Target, a thioesterase from Bacteroidota: MARIKLNFCGEFLFSTIIPVRIKDLNYGNHLANDKVLSILHEARIQFFQYYGYSELDFAGVSVIMGDVAIEYKNQAFYGDHLLIEIGIQDFSRVSFDIFYKISTEDKLIAKAKTGIVTFNYQKNKVVEVPEKIKEIFQ

Starting design, a 70-residue minibinder: SQATVSVVVPESIVEETREIAKRAAKILKALAKENGYKITVHISVLLVDKPNGGIREYRITVDMFLRKLN

Predicted starting complex, target first:
């Protein structure tokens, strides 16, 4: 039986720490699986901002999320500080993957991947990944 | 309460530096617990973006969070 297996072969380029808040818990008193998506989004915005970019202005283009995959490994609880490490891999002409490793201390909480597609909203078109992005992150 | 320490090291000593940080963290956690505190420690290793090529260097960051147990 196949399960999602996320393989990251590159180097982590950015990290941030995001606390698990009481609002992030499910009824079973641990980090809700759906809240992981919100945590990934926050970490991704911080990552872009660290390089002077945003989802609307990523070296002159915008980005949209084409897919997401999450491997849940261990539960996290209120009061945990989550280390989220971010890397990029699998560049194509119009896309790349952002990989996320989420941990607290030595405990692996989750691994995730978001497929990112470079986009021009004014033309409503998928566009090429800017060369500057490949120069910085490849 | 938190503290952060970072160091940039060449690739050849990244793993040794990471292991030293882990050992130090273990000692600090035990000492803190004996005194009624919990220390949460995060260790990250990030590739530093270097212009014009050269030897790969990594930033090793230790983030520590202290709280009182009672």
């Amino acid at each position: 039986m196949a399960r999602i297996k996320l393989n990251f072969c590159g180097e982590f380029l950015f990290s941030t720490i995001i606390p698990v808040r009481i609002k992030d818990l499910n009824y079973g008193n641990h980090l809700a699986n759906d809240k992981v998506l919100s945590i990934l989004h926050e970490a991704r915005i911080q990552f872009f901002q660290y390089y002077g970019y945003s989802e609307l202005d990523f070296a002159g283009v915008s980005v949209i999320m084409g897919d997401v995959a999450i491997e849940y490994k261990n539960q996290a609880f209120y009061g945990d500080h989550l280390l989220i490490e971010i890397g990029i891999q699998d560049f194509s002409r119009v896309s790349f993957d952002i990989f996320y490793k989420i941990s607290t201390e030595d405990k692996l909480i989750a691994k995730a991947k978001t497929g990112i597609v470079t986009f021009n909203y004014q033309k409503n078109k998928v566009v090429e990944v800017p060369e500057k992005i490949k120069e910085i992150f490849q | 309460s938190q503290a952060t320490v970072s160091v940039v090291v060449p690739e050849s000593i990244v793993e040794e530096t990471r292991e030293i940080a882990k050992r130090a963290a273990k000692i600090l956690k035990a000492l803190a617990k004996e005194n009624g505190y919990k220390i949460t420690v995060h260790i990250s290793v990030l590739l530093v973006d270097k212009p014009n090529g050269g030897i790969r260097e990594y930033r090793i960051t230790v983030d520590m969070f202290l709280r009182k147990l009672n």

The site spans the target's loop and strand from Glu11 to Ile17, its strand residues His81, Leu83 and Thr104, and its loop residue Glu105. Helices carrying target Tyr51, Ile136 and Phe137 lie alongside. The binder meets this surface mainly with its second and third strands, and each mutant makes one change to the running best binder. All structures and outcomes are model predictions, untested by experiment.

The first mutant is p.Leu47Arg, in the second strand. Binder Leu47 rests against target Glu11 and Leu13 and pairs backbone to backbone with target Phe12. The binder with p.Leu47Arg is predicted to outbind the starting design. Arginine keeps these contacts, adds a salt bridge to target Glu11 and hydrogen-bonds to the backbone of target Phe137. Its long stem probably stands in for leucine while its charged tip reaches new partners. The change is kept.

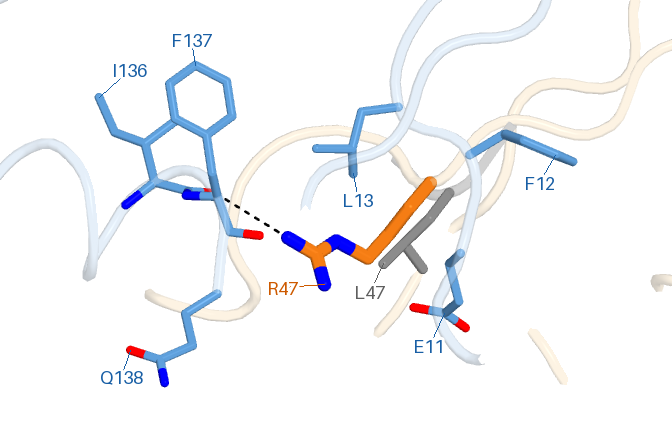
Binder p.Leu47Arg, old side chain gray and new orange, with target Glu11, Phe12, Leu13 and Phe137 in blue. Each close-up shows one of several predicted models, with close polar atoms joined by dashes; the text counts only contacts that most of the models share.

In the same strand, p.Thr40Gln replaces a threonine lying against target Glu105. As a result, predicted affinity is neither gained nor lost. Glutamine holds that contact and adds hydrogen bonds to target His81, which may only repay the cost of shedding water. Thr40 stays.

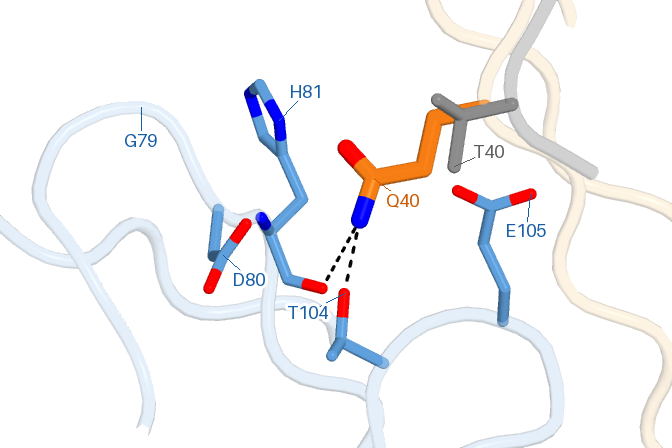
Binder p.Thr40Gln with target His81 and Glu105.

Nearby, p.His42Phe replaces a histidine that sits among target Ile17, His81, Leu83 and Thr104 and hydrogen-bonds to the His81 backbone. This is likely an improvement in modelled binding. Phenylalanine keeps the same neighbours, although the hydrogen bond goes, as does a salt bridge from binder Lys29 to target Glu105. A nonpolar ring seems to suit this largely hydrophobic patch better. The change is carried forward.

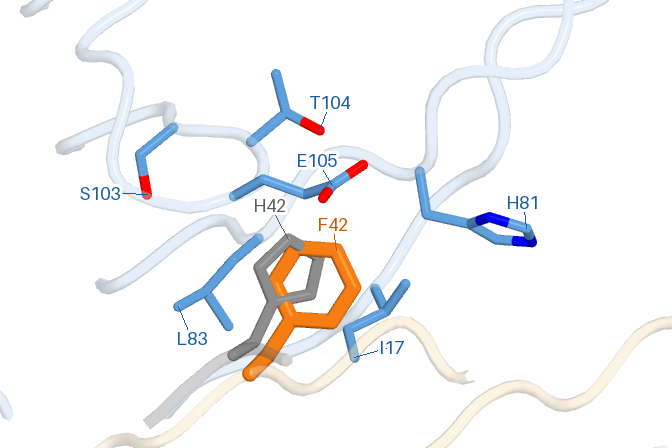
Binder p.His42Phe with target Ile17, His81, Leu83 and Thr104.

In the third strand, p.Tyr58Lys removes a tyrosine that touches and hydrogen-bonds to target Glu11. The computed binding call is no change. Lysine forms a salt bridge with that glutamate, as does binder Arg56, but binder Arg47 loses its bridge and the binder's own Glu11 comes close to the target's. These electrostatic effects plausibly cancel. Tyr58 stays.

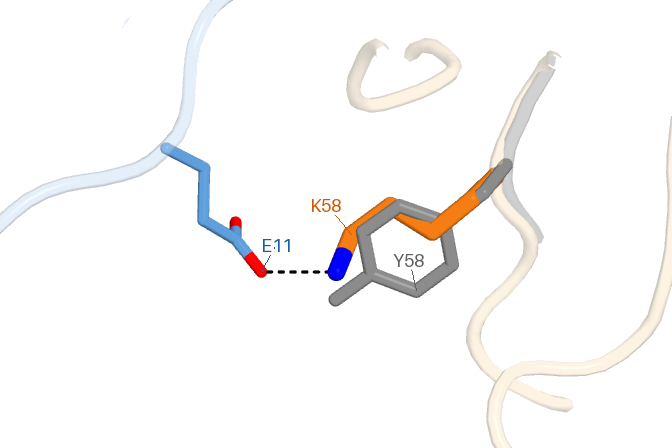
Binder p.Tyr58Lys beside target Glu11.

The change p.Ile43Leu alters a second-strand residue that only grazes target Leu83. This binder is predicted to match the running best. Leucine is just as peripheral, so reshaping the side chain probably matters little. Ile43 stays.

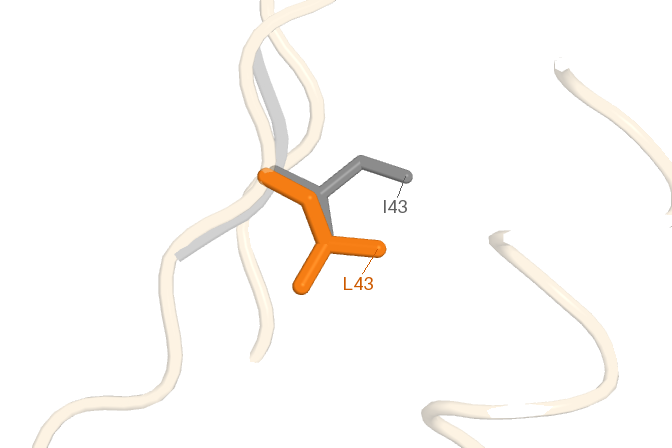
Binder p.Ile43Leu, with no target residue near enough to draw.

With p.Phe42Lys, lysine replaces the ring nestled among target Ile17, His81, Leu83 and Thr104. As a result, a great deal of predicted affinity is lost. The mutant cannot be placed reliably on the target, so its contacts are unknown. The cost of burying a charge in a hydrophobic patch is a likely cause. Phe42 stays.

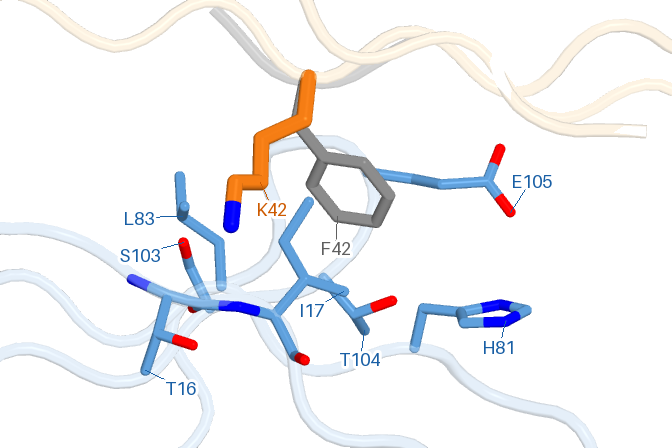
Binder p.Phe42Lys, laid onto the earlier design's pose, with target Ile17, His81, Leu83 and Thr104.

In the third strand, p.Asp63Tyr replaces an aspartate that contacts target Ile17. This is likely an improvement in computed binding. Tyrosine lies against both target Ile17 and Leu83 and hydrogen-bonds to the side chain and backbone of target Ser15. The ring probably covers nonpolar surface better than a carboxylate, while still offering a polar tip. The change is kept.

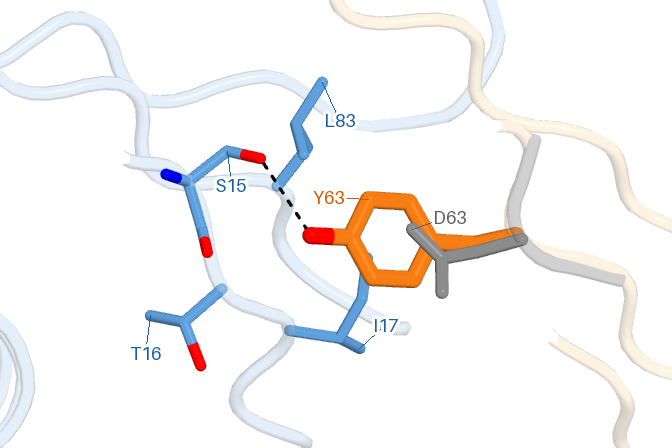
Binder p.Asp63Tyr with target Ser15, Ile17 and Leu83.

Also in that strand, p.Thr61Pro alters a residue with no lasting target contact. The predicted binding call is a large loss. Proline makes no stable contact either, yet binder Leu46 loses target Leu13 and Ser15, and binder Asp49 loses target Ile136. Proline lacks an amide hydrogen and restricts the backbone, so it probably distorts the sheet that positions those residues. Thr61 stays.

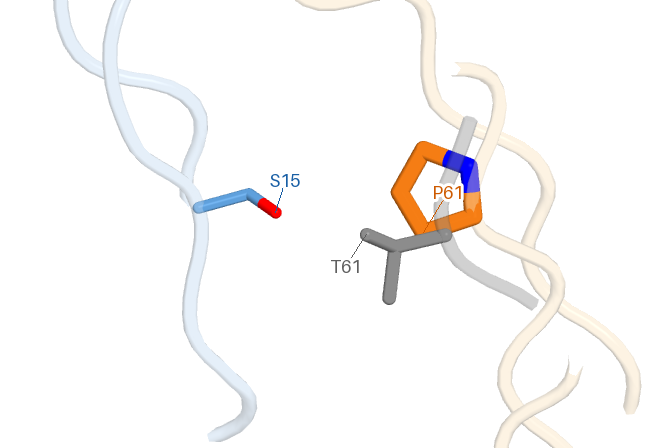
Binder p.Thr61Pro near target Ser15.

Further along, p.Phe65Asn removes a ring resting on target Ile17 and His81. This binder is predicted to underperform the running best. Asparagine merely brushes target His81 and seems too short and polar to cover target Ile17. Phe65 stays.

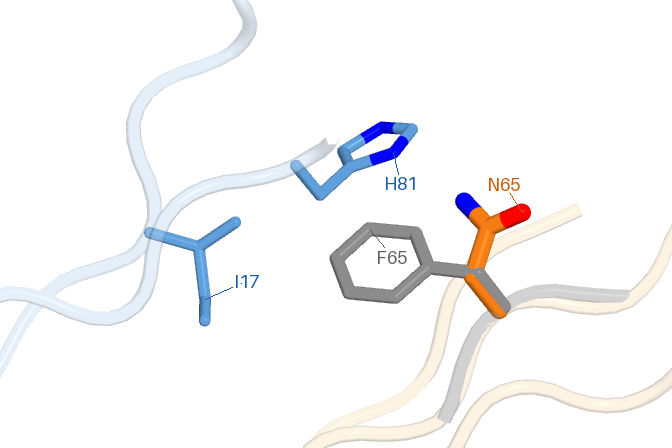
Binder p.Phe65Asn with target Ile17 and His81.

The change p.Phe65Trp enlarges the same ring, which lies on target Ile17 and His81. As a result, modelled affinity is lost. Tryptophan touches the same residues, so the contacts do not explain the drop; its bulk may fit less comfortably. The change is set aside.

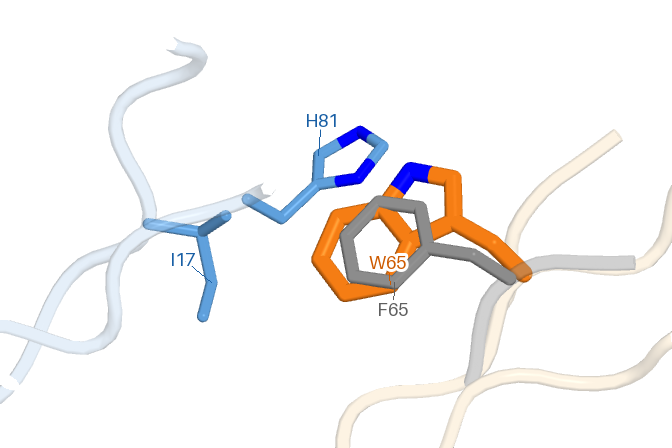
Binder p.Phe65Trp with target Ile17 and His81.

In the second strand, p.Val45Leu lengthens a residue in marginal contact with target Phe12 and Glu85. By prediction, this is likely a wash. Leucine engages them no more closely, which suggests that the extra carbon finds nothing to fill. Val45 stays.

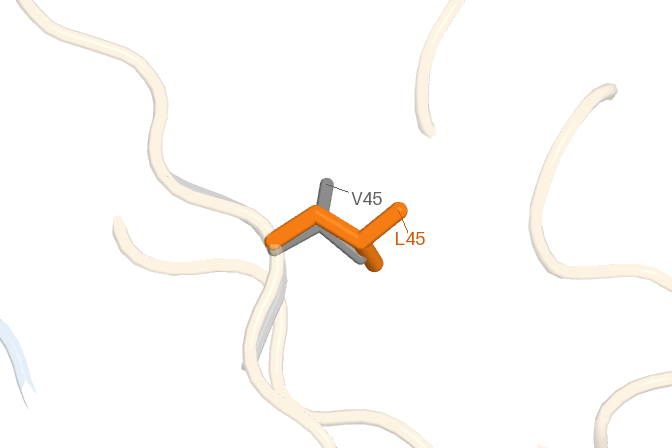
Binder p.Val45Leu, with no target residue close enough to show.

Next door, p.Leu46Arg replaces a leucine lying across target Phe12, Leu13, Phe14 and Ser15. The computed binding call is a loss. Of these, arginine retains only Leu13 and Phe14. A compact, nonpolar side chain probably fits this stretch better than a long, charged one. Leu46 stays.

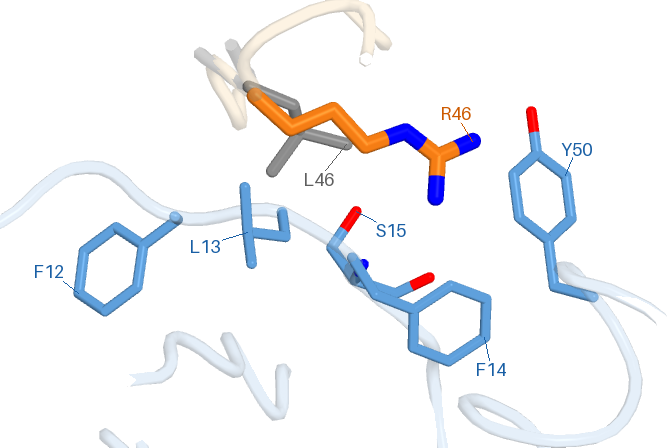
Binder p.Leu46Arg with target Phe12, Leu13, Phe14 and Ser15.

The change p.Arg47Asn shortens the residue that forms a salt bridge with target Glu11, touches target Leu13 and bonds to the backbones of target Phe12 and Phe137. This binder is predicted to fall far short of the running best. Asparagine keeps the Phe12 pairing and hydrogen-bonds to target Glu11, but gives up the salt bridge and the Leu13 and Phe137 contacts. Binder Asp49 also leaves target Ile136. Reach, charge and a nonpolar stem may all count here. Arg47 stays.

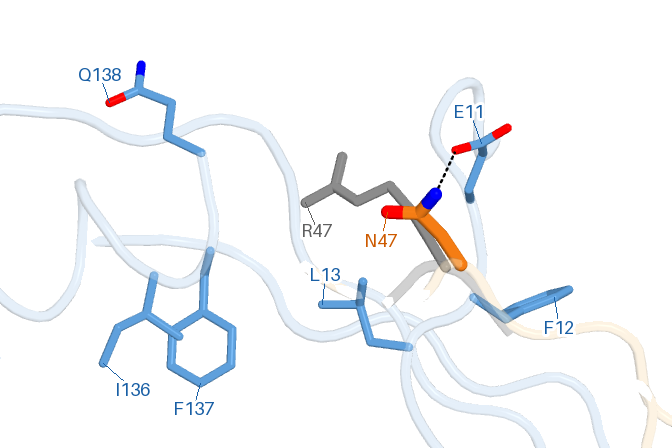
Binder p.Arg47Asn with target Glu11, Phe12, Leu13 and Phe137.

Earlier in the strand, p.Val41Ala trims a residue with a backbone hydrogen bond to target Glu105. Predicted affinity is neither gained nor lost. The bond survives, presumably because it does not depend on the side chain. Val41 stays.

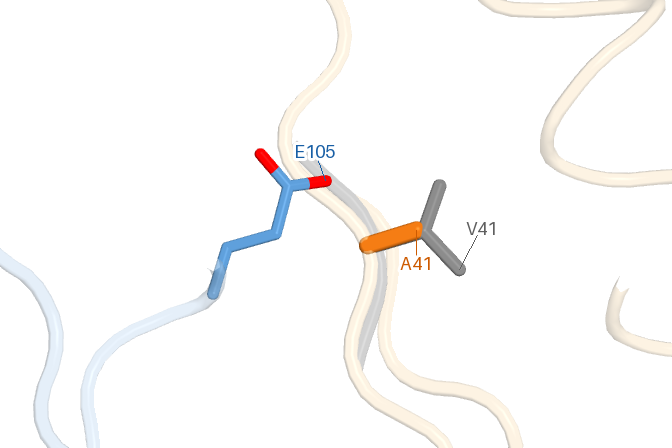
Binder p.Val41Ala beside target Glu105.

With p.Phe42Glu, an acid replaces the ring contacting target Ile17, His81, Leu83, Thr104 and Glu105. This is likely a setback for modelled binding. Glutamate hydrogen-bonds to target Thr104 and the Glu105 backbone but loses target His81, and binder Arg47 loses its bond to target Phe137. New polar contacts apparently do not offset placing a charge against nonpolar side chains. Phe42 stays.

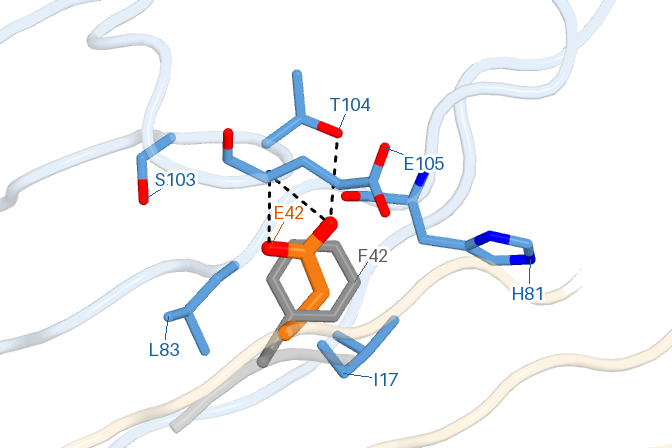
Binder p.Phe42Glu with target Ile17, His81, Leu83, Thr104 and Glu105.

In the loop after the second strand, p.Asp49Pro replaces an aspartate touching target Ile136. The predicted binding call is a gain. Proline settles against target Tyr51, Ile136 and Phe137, and binder Arg56 gains a salt bridge to target Glu11. The nonpolar ring probably suits this cluster and may also stiffen the loop. The change is kept.

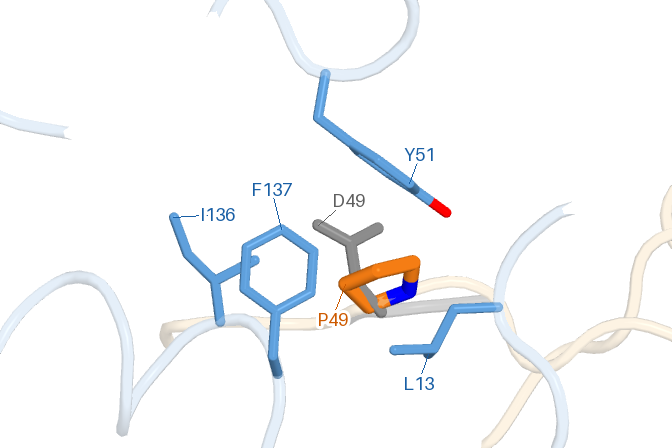
Binder p.Asp49Pro with target Tyr51, Ile136 and Phe137.

The change p.Pro49Met swaps that ring, seated on target Tyr51, Ile136 and Phe137, for a longer nonpolar chain. This binder is expected to underperform the running best. Methionine trades target Tyr51 for target Leu13, and binder Arg47 loses its bond to the target Phe137 backbone. Proline's shape or rigidity therefore seems to matter beyond hydrophobicity. Pro49 stays.

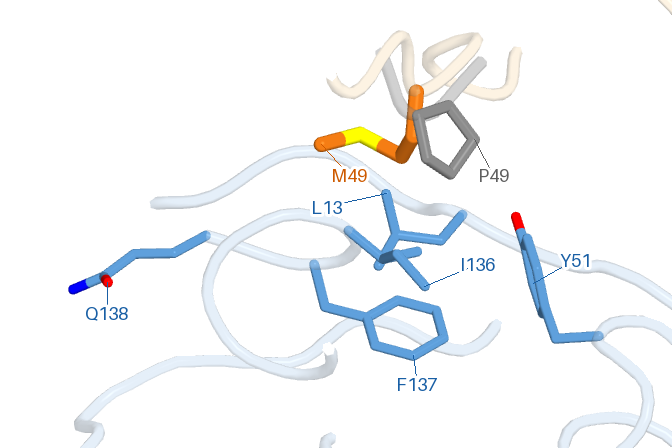
Binder p.Pro49Met with target Leu13, Tyr51, Ile136 and Phe137.

The best design overall is p.Leu47Arg/p.His42Phe/p.Asp63Tyr/p.Asp49Pro. It is predicted to bind far better than the start, with a confidently modelled interface.

Final design: SQATVSVVVPESIVEETREIAKRAAKILKALAKENGYKITVFISVLRVPKPNGGIREYRITVYMFLRKLN

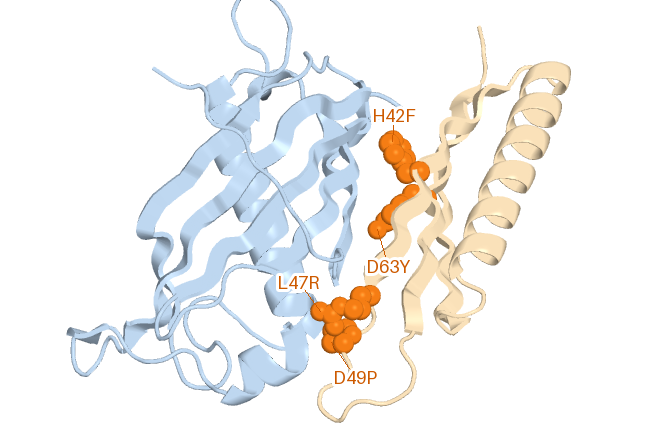
The final complex, target pale blue and binder pale orange, with side chains that differ from the start as orange spheres.

The predictions favor a binder that covers the patch around target Ile17, His81 and Leu83 with aromatic rings: phenylalanine at binder positions 42 and 65, and tyrosine at 63, where it also bonds to target Ser15. Along target Glu11 to Ser15, they favor a compact hydrophobe at binder position 46 and a long, positive side chain at 47, with its backbone paired to target Phe12. Proline at binder position 49 suits the cluster of target Tyr51, Ile136 and Phe137.

The changes tried at binder positions 40, 41, 43, 45 and 58 make little predicted difference. The predictions argue against a charge of either sign at 42, arginine at 46, a short polar residue at 47, flexible methionine in place of Pro49, asparagine or tryptophan at 65, and proline within the strand at 61.